Substitutions in an antibody Fv modelled against a NUDIX hydrolase

The starting design was an antibody Fv that sat across helices, strands and a loop of its target, a NUDIX hydrolase from Clostridiaceae.

Target sequence: MEFFEKTIESKNIYSGKIINVNLHKVKLPNGREVKREIVNHPGGVAILAYKDSETILMVEQFRKPVEHMLLEIPAGKIEKGEKPEVCASRELEEETGYKAGKLKYLGKIVTSPGFCDECIYLYKAQELYKGSDGLQDEDEFINLRELNVKTVKNMIKDGMITDAKTVAIFMFE

Starting design: VH: EVQLQQSGPELVKPGASVKMSCKASGYIITAFLMHWVKQKPGQGLEWIGYINPYFGTAKYNEKFKGKATLTSDKSSSTAYMELSSLTSEDSAVYYCARNLDFDYWGQGTLVTVSA VL: DIVMTQSPATLSVTPGDRVSLSCRASQSGSQILHWYRQKSHESPRLLIKYISELQSGIPSRFSGSGSGSDFTLSINSVEPEDVGVYYCQNYQNSQFTFGSGTKLEIK

Computed backbone of the complex, before any changes:
């Protein structure tokens, strides 16, 4: 690989509940040695869930890293050993109370590849039906919103919706 | 307890500018959009625009582009609106209101434009 | 431009009456429609958000409904404190638009 950066050394700086932070010394293609700050993340899923042909399910939640209430499609972390499709069904039900009669894989995105290996698997859910209420994690506080999909796209254009996976998923349908 | 405290009334001359403030308390100002709304005496409500205090970016009703300028200051938890080239048509009460659903409103700032 | 038309312009009622306030958008499709009440010399107060969701702290006698371009605020049993001007508001076509208002009065 012409632009490959070979890891010479790796030092774990932080091992957390969700992420690991490592400092890599790498050899660049020109032979120089530099350091890369690398965050490892288990990845996640995001679900474009149509309640009907014009209405999608959205969630509002506070995102501590940006200290902002964000309006997003339902999403969550993949748990250890969990397949993305299973995660998508689980997170959809936990955050919205709905199960999907039809779940289609749309694609996969990277979020912050300059320092983090997080990938998000994108799904479309249709033929929704009620599942169990009250499945949210004890540390999660979310508001469910049923919104017109055209309105959501306008909110993206206007800068009211800025969450990357929410913006990106509409390019895959 | 969420509160939006607006600056006091302004008496100004035509052609001048005025800058009013909306101080947020009881929450982190970057958490929500801050909208501004105009109400002429005895009349209805008209949306001016919003500031996103996290990005510092503003969106305007087309009618108010060039008239209103929206800014914010995270460190003082305050949003601002400046009105320029004032005329008698700008005499109104101006409200700030937060979030997509306008769940909390300031008490209003009366602007009177008088020669 | 989106126009939000409210009717009636004025509604005079007796306490205990059941009332409905109409709001019509000039274009259909918005789910972001909210209702506010403004009492004399006060700021507007959010009552109903997203067509039908009751805001925290608002009495259950208030309800909202509608779809497409036609929306209704209902008060099941009007109380004297409900006097004021009621506004609907939507977000559509990159604009927040308030309705013309309905003034609710006690006879």
């Amino acid at each position: 690989m012409e632009f490959f950066e070979k890891t010479i050394e790796s030092k774990n700086i932080y091992s957390g509940k969700i992420i690991n932070v490592n400092l890599h010394k790498v050899k660049l293609p020109n032979g120089r040695e530099v350091k890369r700050e690398i965050v490892n993340h288990p990845g996640g899923v995001a679900i474009l869930a149509y309640k009907d042909s014009e209405t999608i399910l959205m969630v509002e939640q506070f995102r501590k890293p940006v200290e902002h209430m964000l309006l997003e499609i339902p999403a969550g972390k993949i748990e250890k050993g969990e397949k993305p499709e299973v995660c998508a069904s689980r997170e959809l039900e936990e955050e919205t109370g709905y199960k999907a009669g039809k779940l289609k894989y749309l694609g996969k995105i990277v979020t912050s590849p300059g320092f983090c290996d997080e990938c998000i698997y994108l799904y479309k859910a249709q033929e929704l039906y009620k599942g169990s209420d009250g499945l949210q994690d004890e540390d999660e506080f979310i508001n469910l919103r049923e919104l017109n999909v055209k309105t959501v796209k306008n909110m993206i254009k206007d800068g009211m919706i800025t969450d990357a996976k929410t913006v990106a998923i509409f390019m895959f349908e | 307890e969420v509160q939006l405290q607006q600056s006091g009334p302004e008496l100004v001359k035509p052609g001048a500018s005025v800058k009013m403030s909306c101080k947020a308390s009881g929450y982190i100002i970057t958490a929500f959009l801050m909208h501004w709304v105009k109400q002429k005496p005895g009349q209805g409500l008209e949306w001016i625009g919003y500031i996103n205090p996290y990005f510092g970016t503003a969106k305007y009703n087309e009618k108010f582009k060039g008239k209103a300028t929206l800014t914010s200051d995270k460190s003082s938890s305050t949003a601002y609106m400046e009105l320029s080239s004032l005329t008698s048509e700008d005499s109104a009460v101006y409200y700030c209101a937060r979030n997509l659903d306008f769940d909390y409103w300031g008490q209003g700032t009366l602007v009177t434009v008088s020669a | 431009d989106i126009v939000m038309t409210q009717s009636p312009a004025t509604l005079s009622v007796t306490p205990g009456d059941r009332v409905s306030l109409s709001c019509r958008a000039s274009q259909s499709g918005s789910q972001i429609l909210h209702w506010y009440r403004q009492k004399s010399h006060e700021s507007p107060r959010l009552l109903i958000k997203y067509i039908s969701e009751l805001q925290s702290g608002i009495p259950s006698r208030f309800s909202g409904s509608g779809s497409g371009s036609d929306f209704t605020l209902s008060i099941n049993s009007v109380e004297p404190e409900d006097v004021g001007v009621y506004y609907c508001q939507n977000y559509q076509n990159s604009q927040f638009t308030f309705g013309s208002g309905t003034k609710l009065e006690i006879k």

All structures and binding effects here were computed, and no design was made or assayed. Residues are numbered sequentially along each chain, without an antibody numbering scheme.

Heavy-chain CDR-H1 lay along target E67, H68 and M69, hydrogen bonding largely through backbone atoms. Both chains converged on target M155, D158 and M160, while light-chain CDR-L1 and CDR-L2 covered target R145, L147 and N148.

Step 1 combined heavy-chain L33Y and K59T with light-chain Y91F. The leucine had touched target M160, and the lysine had formed a salt bridge with D158. The tyrosine had lain against target T151, M155 and M160 and hydrogen bonded to D158 and the N154 backbone. The variant scored far below the start. Heavy-chain Y33 gained a bond to the target M160 backbone, but the salt bridge and the light-chain tyrosine's bonds vanished, probably leaving D158 short of polar partners.

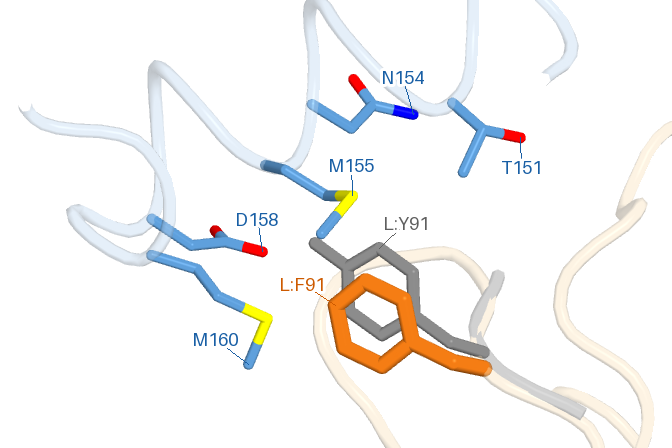
Light-chain Y91F near target N154, M155, D158 and M160, with the old side chain gray, the new one orange and target residues blue. Throughout, dashed lines are the polar contacts of just the one model drawn; the description keeps to bonds found in a majority of the models.

Step 2 introduced heavy-chain Y50W and light-chain G29I and S94L. The original residues had hydrogen bonded, respectively, to the target D158 backbone, N148 and D158. The set was predicted to weaken binding. Those bonds were lost, although light-chain L94 nestled against target N154, M155, D158 and M160. Nonpolar contact apparently did not repay the loss.

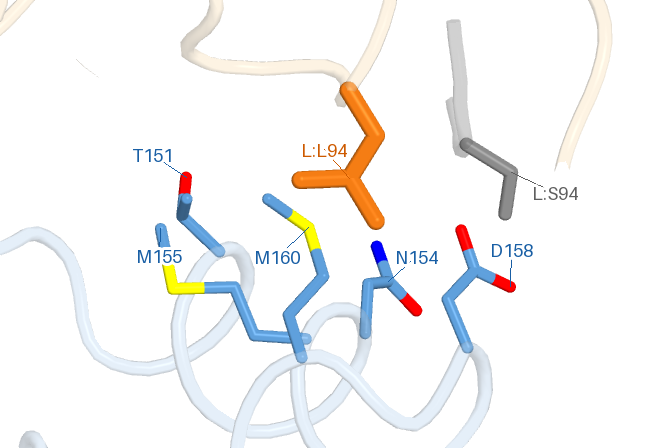
Light-chain S94L near target N154, M155, D158 and M160.

Step 3 made heavy-chain F32S alone, replacing a ring that rested on target M69. This was expected to reduce affinity. The serine made no lasting contact, and neighboring heavy-chain T30 and A31 lost hydrogen bonds to the target E67–M69 backbone. The ring probably both covered the methionine and held the loop in register.

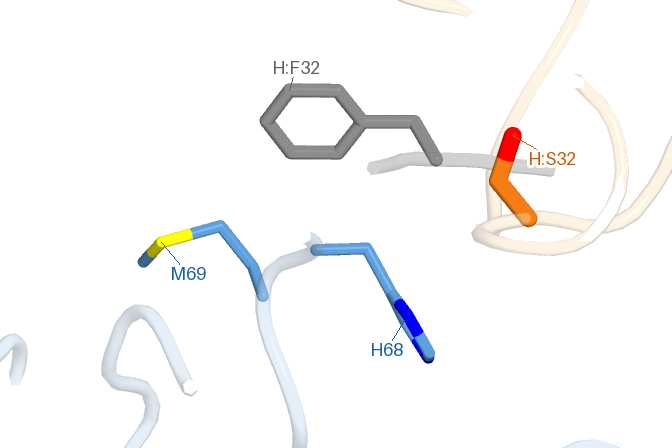
Heavy-chain F32S near target H68 and M69.

Step 4 joined heavy-chain T30Y to light-chain I32F and Y91K. The threonine had bonded to target E67 and H68, the isoleucine had touched L147, T151 and M155, and the tyrosine had spanned T151 to M160. The result was far inferior by the score, and the complex could not be modelled reliably. Added bulk or a charge beside the methionines may have been responsible.

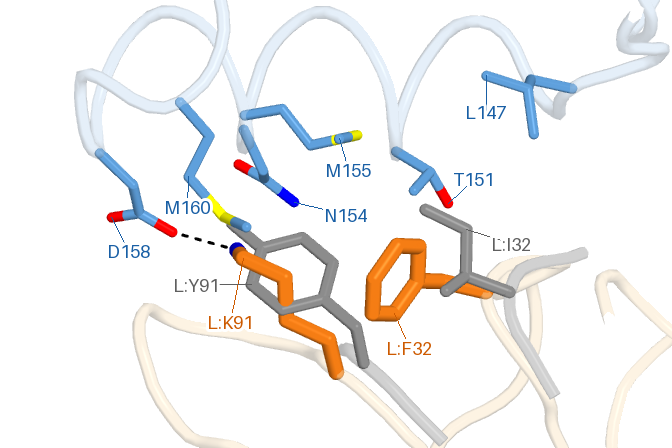
Light-chain Y91K and I32F near target L147, T151, M155 and D158.

Step 5 tried heavy-chain I28L and A31L with light-chain Y50F. The isoleucine had grazed target F62 and E67, the alanine had fitted against F62 amid backbone hydrogen bonds, and the tyrosine had covered R145 and L147. Predicted binding weakened sharply, leaving no dependable structure. Leucine may have been too large for the alanine's place, though this was not tested separately.

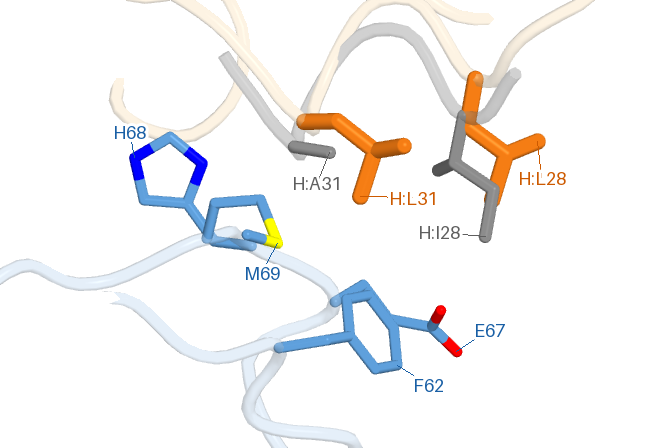
Heavy-chain A31L and I28L near target F62, E67, H68 and M69.

Step 6 comprised heavy-chain N52R and L100V and light-chain Y50K. The asparagine had brushed target H68 and G159, the leucine had met M155, and the tyrosine had lain on R145 and L147. This design scored far below the start, and its placement was uncertain. Repulsion between the new lysine and target R145 was one possible cause.

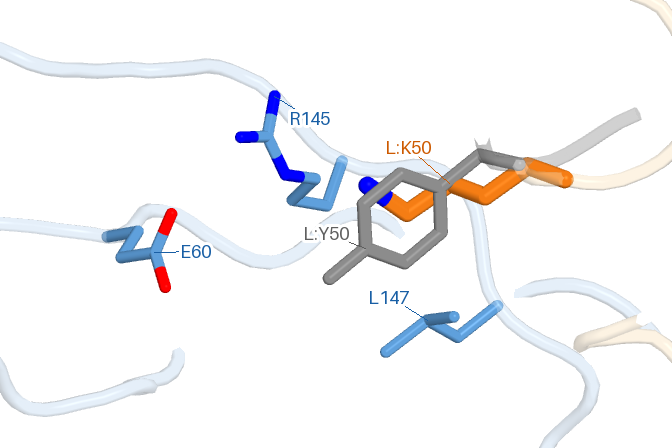
Light-chain Y50K near target E60, R145 and L147.

In step 7, light-chain S30G removed a side chain that only skimmed target T151. It was predicted to be harmless, with no clear gain. The glycine backbone bonded to T151 while other light-chain bonds to target N148 and N154 lapsed, suggesting a roughly even trade. The start remained the best design so far.

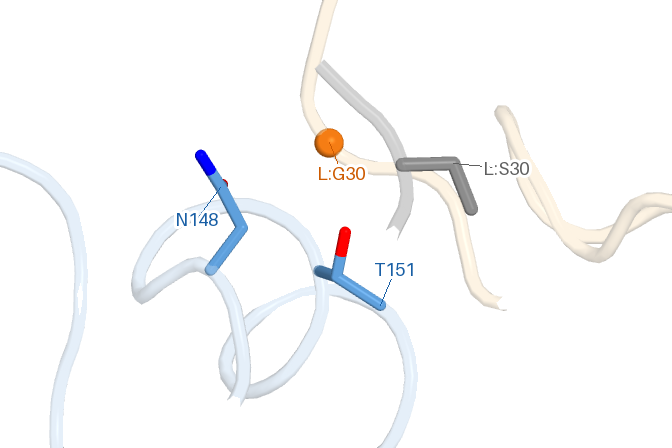
Light-chain S30G near target N148 and T151.

Step 8 brought together heavy-chain I28L, at the edge of target F62 and E67, light-chain Y50I, over R145 and L147, and light-chain S94A, at a hydrogen bond to D158. Affinity was expected to fall. Heavy-chain L28 made closer contact and heavy-chain D101 paired with target R145. However, light-chain I50 held only L147, and both the serine and heavy-chain Y50 bonds to D158 disappeared, which probably outweighed the gains.

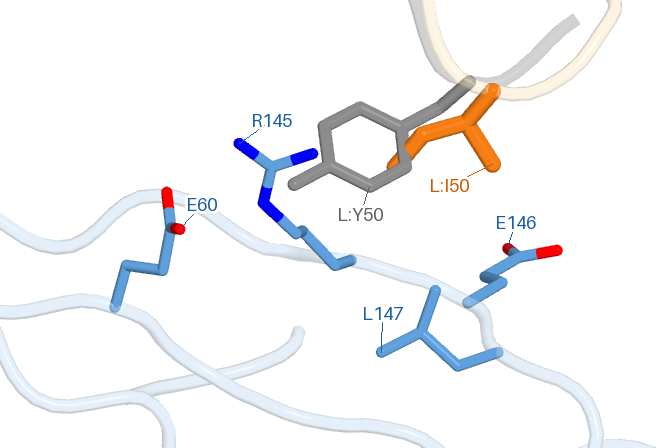
Light-chain Y50I near target E60, R145 and L147.

Step 9 applied heavy-chain L33Q, beside target M160, with light-chain S30E, near T151, and light-chain Y91I, at the ring bonded to N154 and D158. The combination was predicted to be very harmful and yielded no trustworthy pose. Isoleucine could not supply the tyrosine's hydroxyl, and the added glutamate may have been unwelcome near acidic D158.

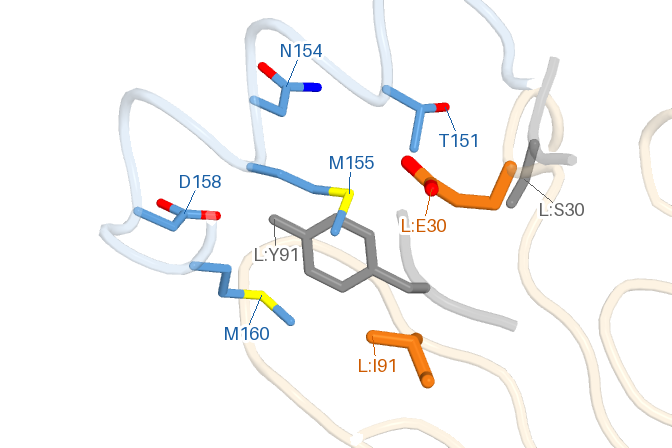
Light-chain Y91I and S30E near target T151, N154, M155 and D158.

Step 10 made heavy-chain F32Q and light-chain G29L and Y91N. The phenylalanine had covered target M69, the glycine backbone had bonded to N148, and the tyrosine had contacted M155, D158 and M160. The variant scored far below the start, with no reliable binding geometry. Stripping aromatic cover from both methionine patches was a plausible explanation.

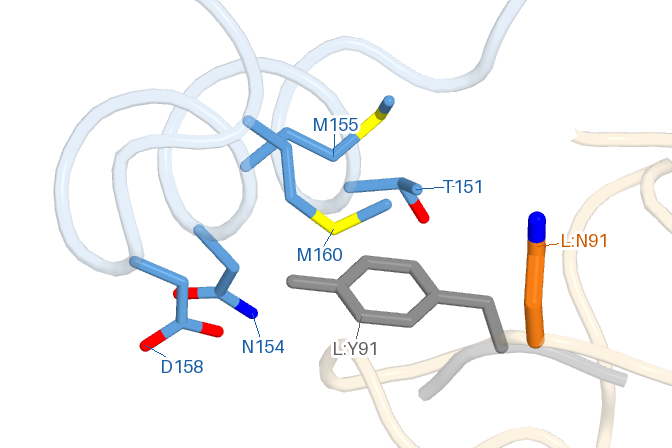
Light-chain Y91N near target N154, M155, D158 and M160.

Step 11 shortened light-chain I32, which touched target L147, T151 and M155, through I32V. Predicted binding was essentially unchanged. The valine kept only M155, suggesting that the other contacts contributed little. The substitution was not retained.

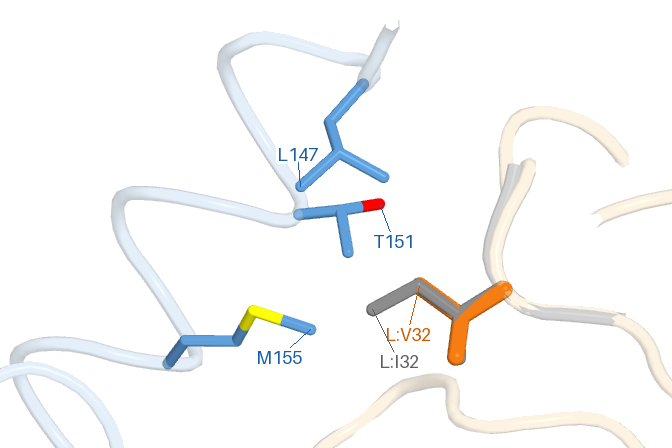
Light-chain I32V near target L147, T151 and M155.

Step 12 combined heavy-chain T30I with light-chain S94V and F96I. The threonine and serine had hydrogen bonded to the target E67 backbone and D158, respectively, and the phenylalanine had pressed on M160. A large reduction in affinity was expected. Nonpolar contacts replaced both bonds, and light-chain I96 scarcely reached M160. The hydroxyls and the ring may each have mattered.

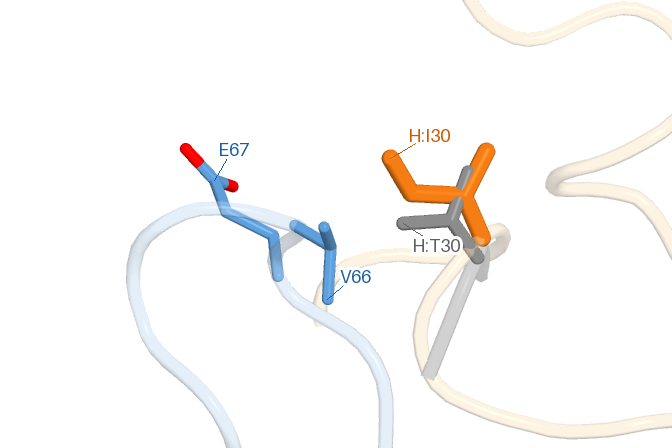
Heavy-chain T30I near target V66 and E67.

Step 13 introduced heavy-chain A31S, next to target F62 and the E67–M69 backbone, heavy-chain N52L, near H68 and G159, and light-chain G29P, at the backbone bond to N148. The design scored level with the start and was not kept. The serine bonded to the target E67 backbone but left F62, and the leucine met G159. Proline cannot donate a backbone hydrogen bond, but light-chain Q31 bonded to N148 instead, so gains and losses apparently balanced.

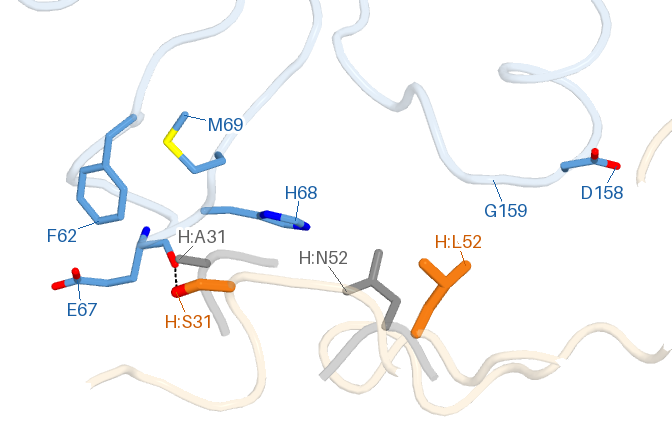
Heavy-chain A31S and N52L near target F62, E67, H68 and G159.

Step 14 made heavy-chain N52H alone, where the asparagine had lightly touched target H68 and G159. It was predicted to strengthen binding and became the best design so far. The new ring settled against H68, heavy-chain T30 drew against target E67, and framework heavy-chain K74 formed a salt bridge with E67. Firmer seating on this side probably outweighed lost light-chain contacts with target L147 and N148.

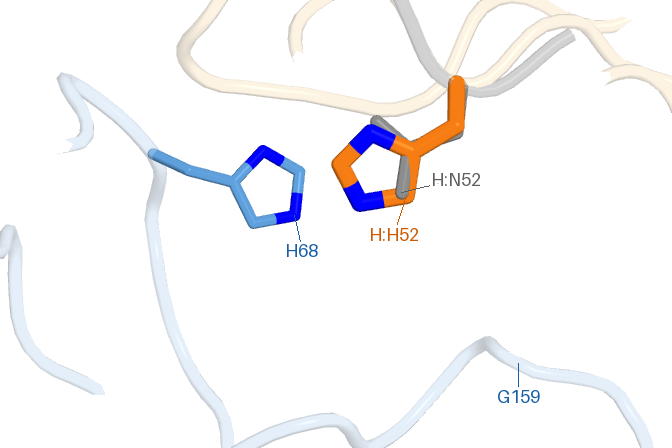
Heavy-chain N52H near target H68 and G159.

Step 15 added heavy-chain L33S and light-chain Q31I and F96H to that design. There the leucine had grazed target H68 and M160, the glutamine had lacked a stable partner, and the phenylalanine had rested on M160. The variant scored far below the best design so far. Light-chain I31 reached target L147 and N148, but the serine made no lasting contact and the heavy-chain K74 salt bridge broke. Light-chain H96 still touched M160, whose more polar surroundings may have suited it poorly.

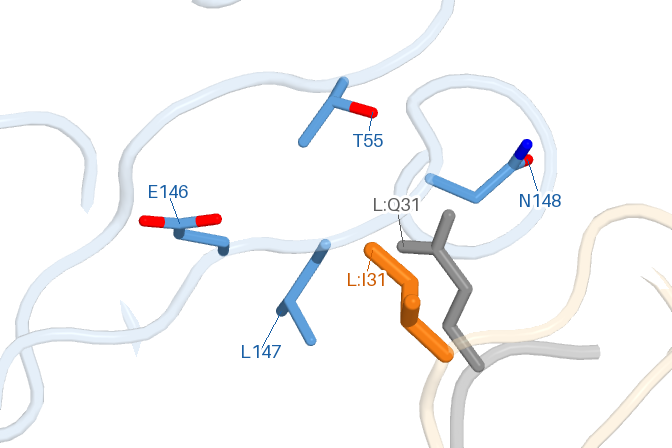
Light-chain Q31I near target E146, L147 and N148.

Step 16 tried heavy-chain M34I and F55L with light-chain G29L. Of the old residues, only the phenylalanine had steadily contacted the target, at T162. The result was superior by the score, and all three substitutions were carried forward. Heavy-chain L55 only brushed T162 and the other two stayed out of contact, so the new side chains did not explain the gain directly. It may have come from a slight repositioning, as heavy-chain H52 now hydrogen bonded to target H68 and light-chain Q31 regained L147.

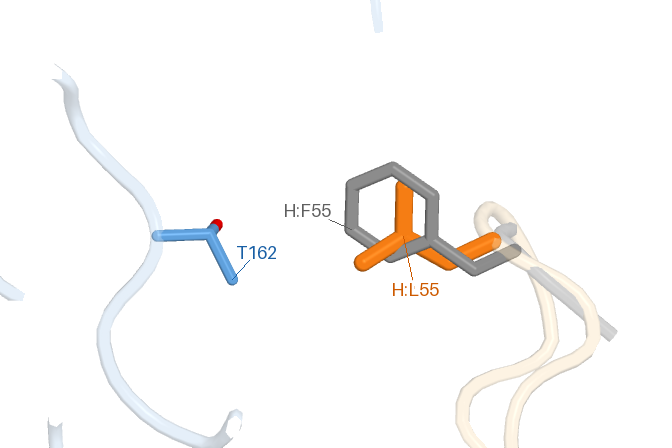
Heavy-chain F55L near target T162.

Step 17 made heavy-chain L100I and light-chain I32L and Y91N. The leucine had contacted target M155, the isoleucine L147 and M155, and the tyrosine the T151–M160 patch, including its bonds to N154 and D158. Binding was predicted to be much weaker than for the best design so far. Heavy-chain I100 shifted to target M160, light-chain L32 traded L147 for T151, and light-chain N91 lost contact. Heavy-chain Y50 and light-chain Y50 also lost bonds to target D158 and E60, respectively. The missing ring was the likeliest cause, though it was not isolated.

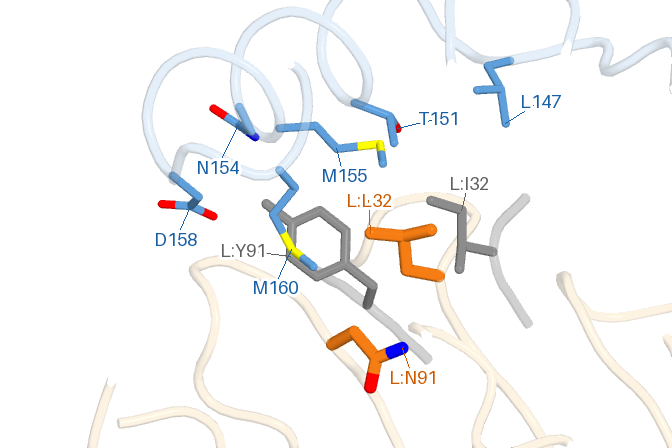
Light-chain Y91N and I32L near target L147, T151, M155 and D158.

The best design overall came from step 16 and carried heavy-chain M34I, N52H and F55L and light-chain G29L. It scored above the start, and its interface was modelled with confidence.

Final design: VH: EVQLQQSGPELVKPGASVKMSCKASGYIITAFLIHWVKQKPGQGLEWIGYIHPYLGTAKYNEKFKGKATLTSDKSSSTAYMELSSLTSEDSAVYYCARNLDFDYWGQGTLVTVSA VL: DIVMTQSPATLSVTPGDRVSLSCRASQSLSQILHWYRQKSHESPRLLIKYISELQSGIPSRFSGSGSGSDFTLSINSVEPEDVGVYYCQNYQNSQFTFGSGTKLEIK

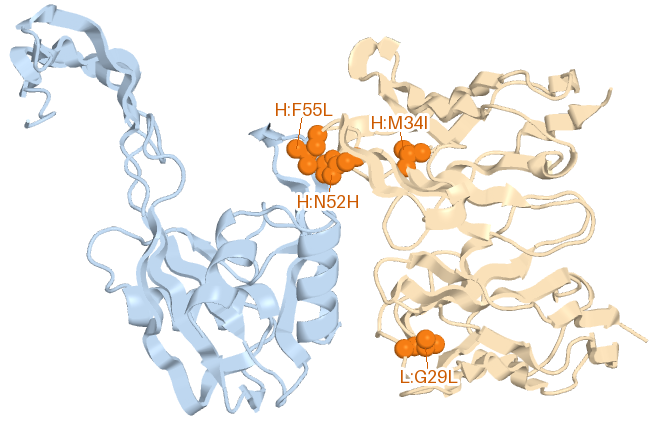
The final complex, with the target pale blue, the binder pale orange and side chains that differ from the start as orange spheres.

The predictions favored polar partners for target D158, supplied by heavy-chain Y50 and K59 and light-chain Y91 and S94. They also favored nonpolar cover for target M155 and M160, from heavy-chain L33 and L100 and light-chain I32, Y91 and F96. Every design lacking light-chain Y91 scored far lower, although each carried other substitutions too. Along target E67–M69, the preferred arrangement was a hydroxyl at heavy-chain 30, a small residue at 31, an aromatic ring at 32 and histidine at 52, with single substitutions supporting the last two. Target R145 was partnered by light-chain Y50 and E53, while light-chain positions 29 and 30 and heavy-chain 55 tolerated some change. The predictions argued against trading hydrogen bonds to D158 for nonpolar bulk, removing rings from the methionines and, more tentatively, adding positive charge beside R145.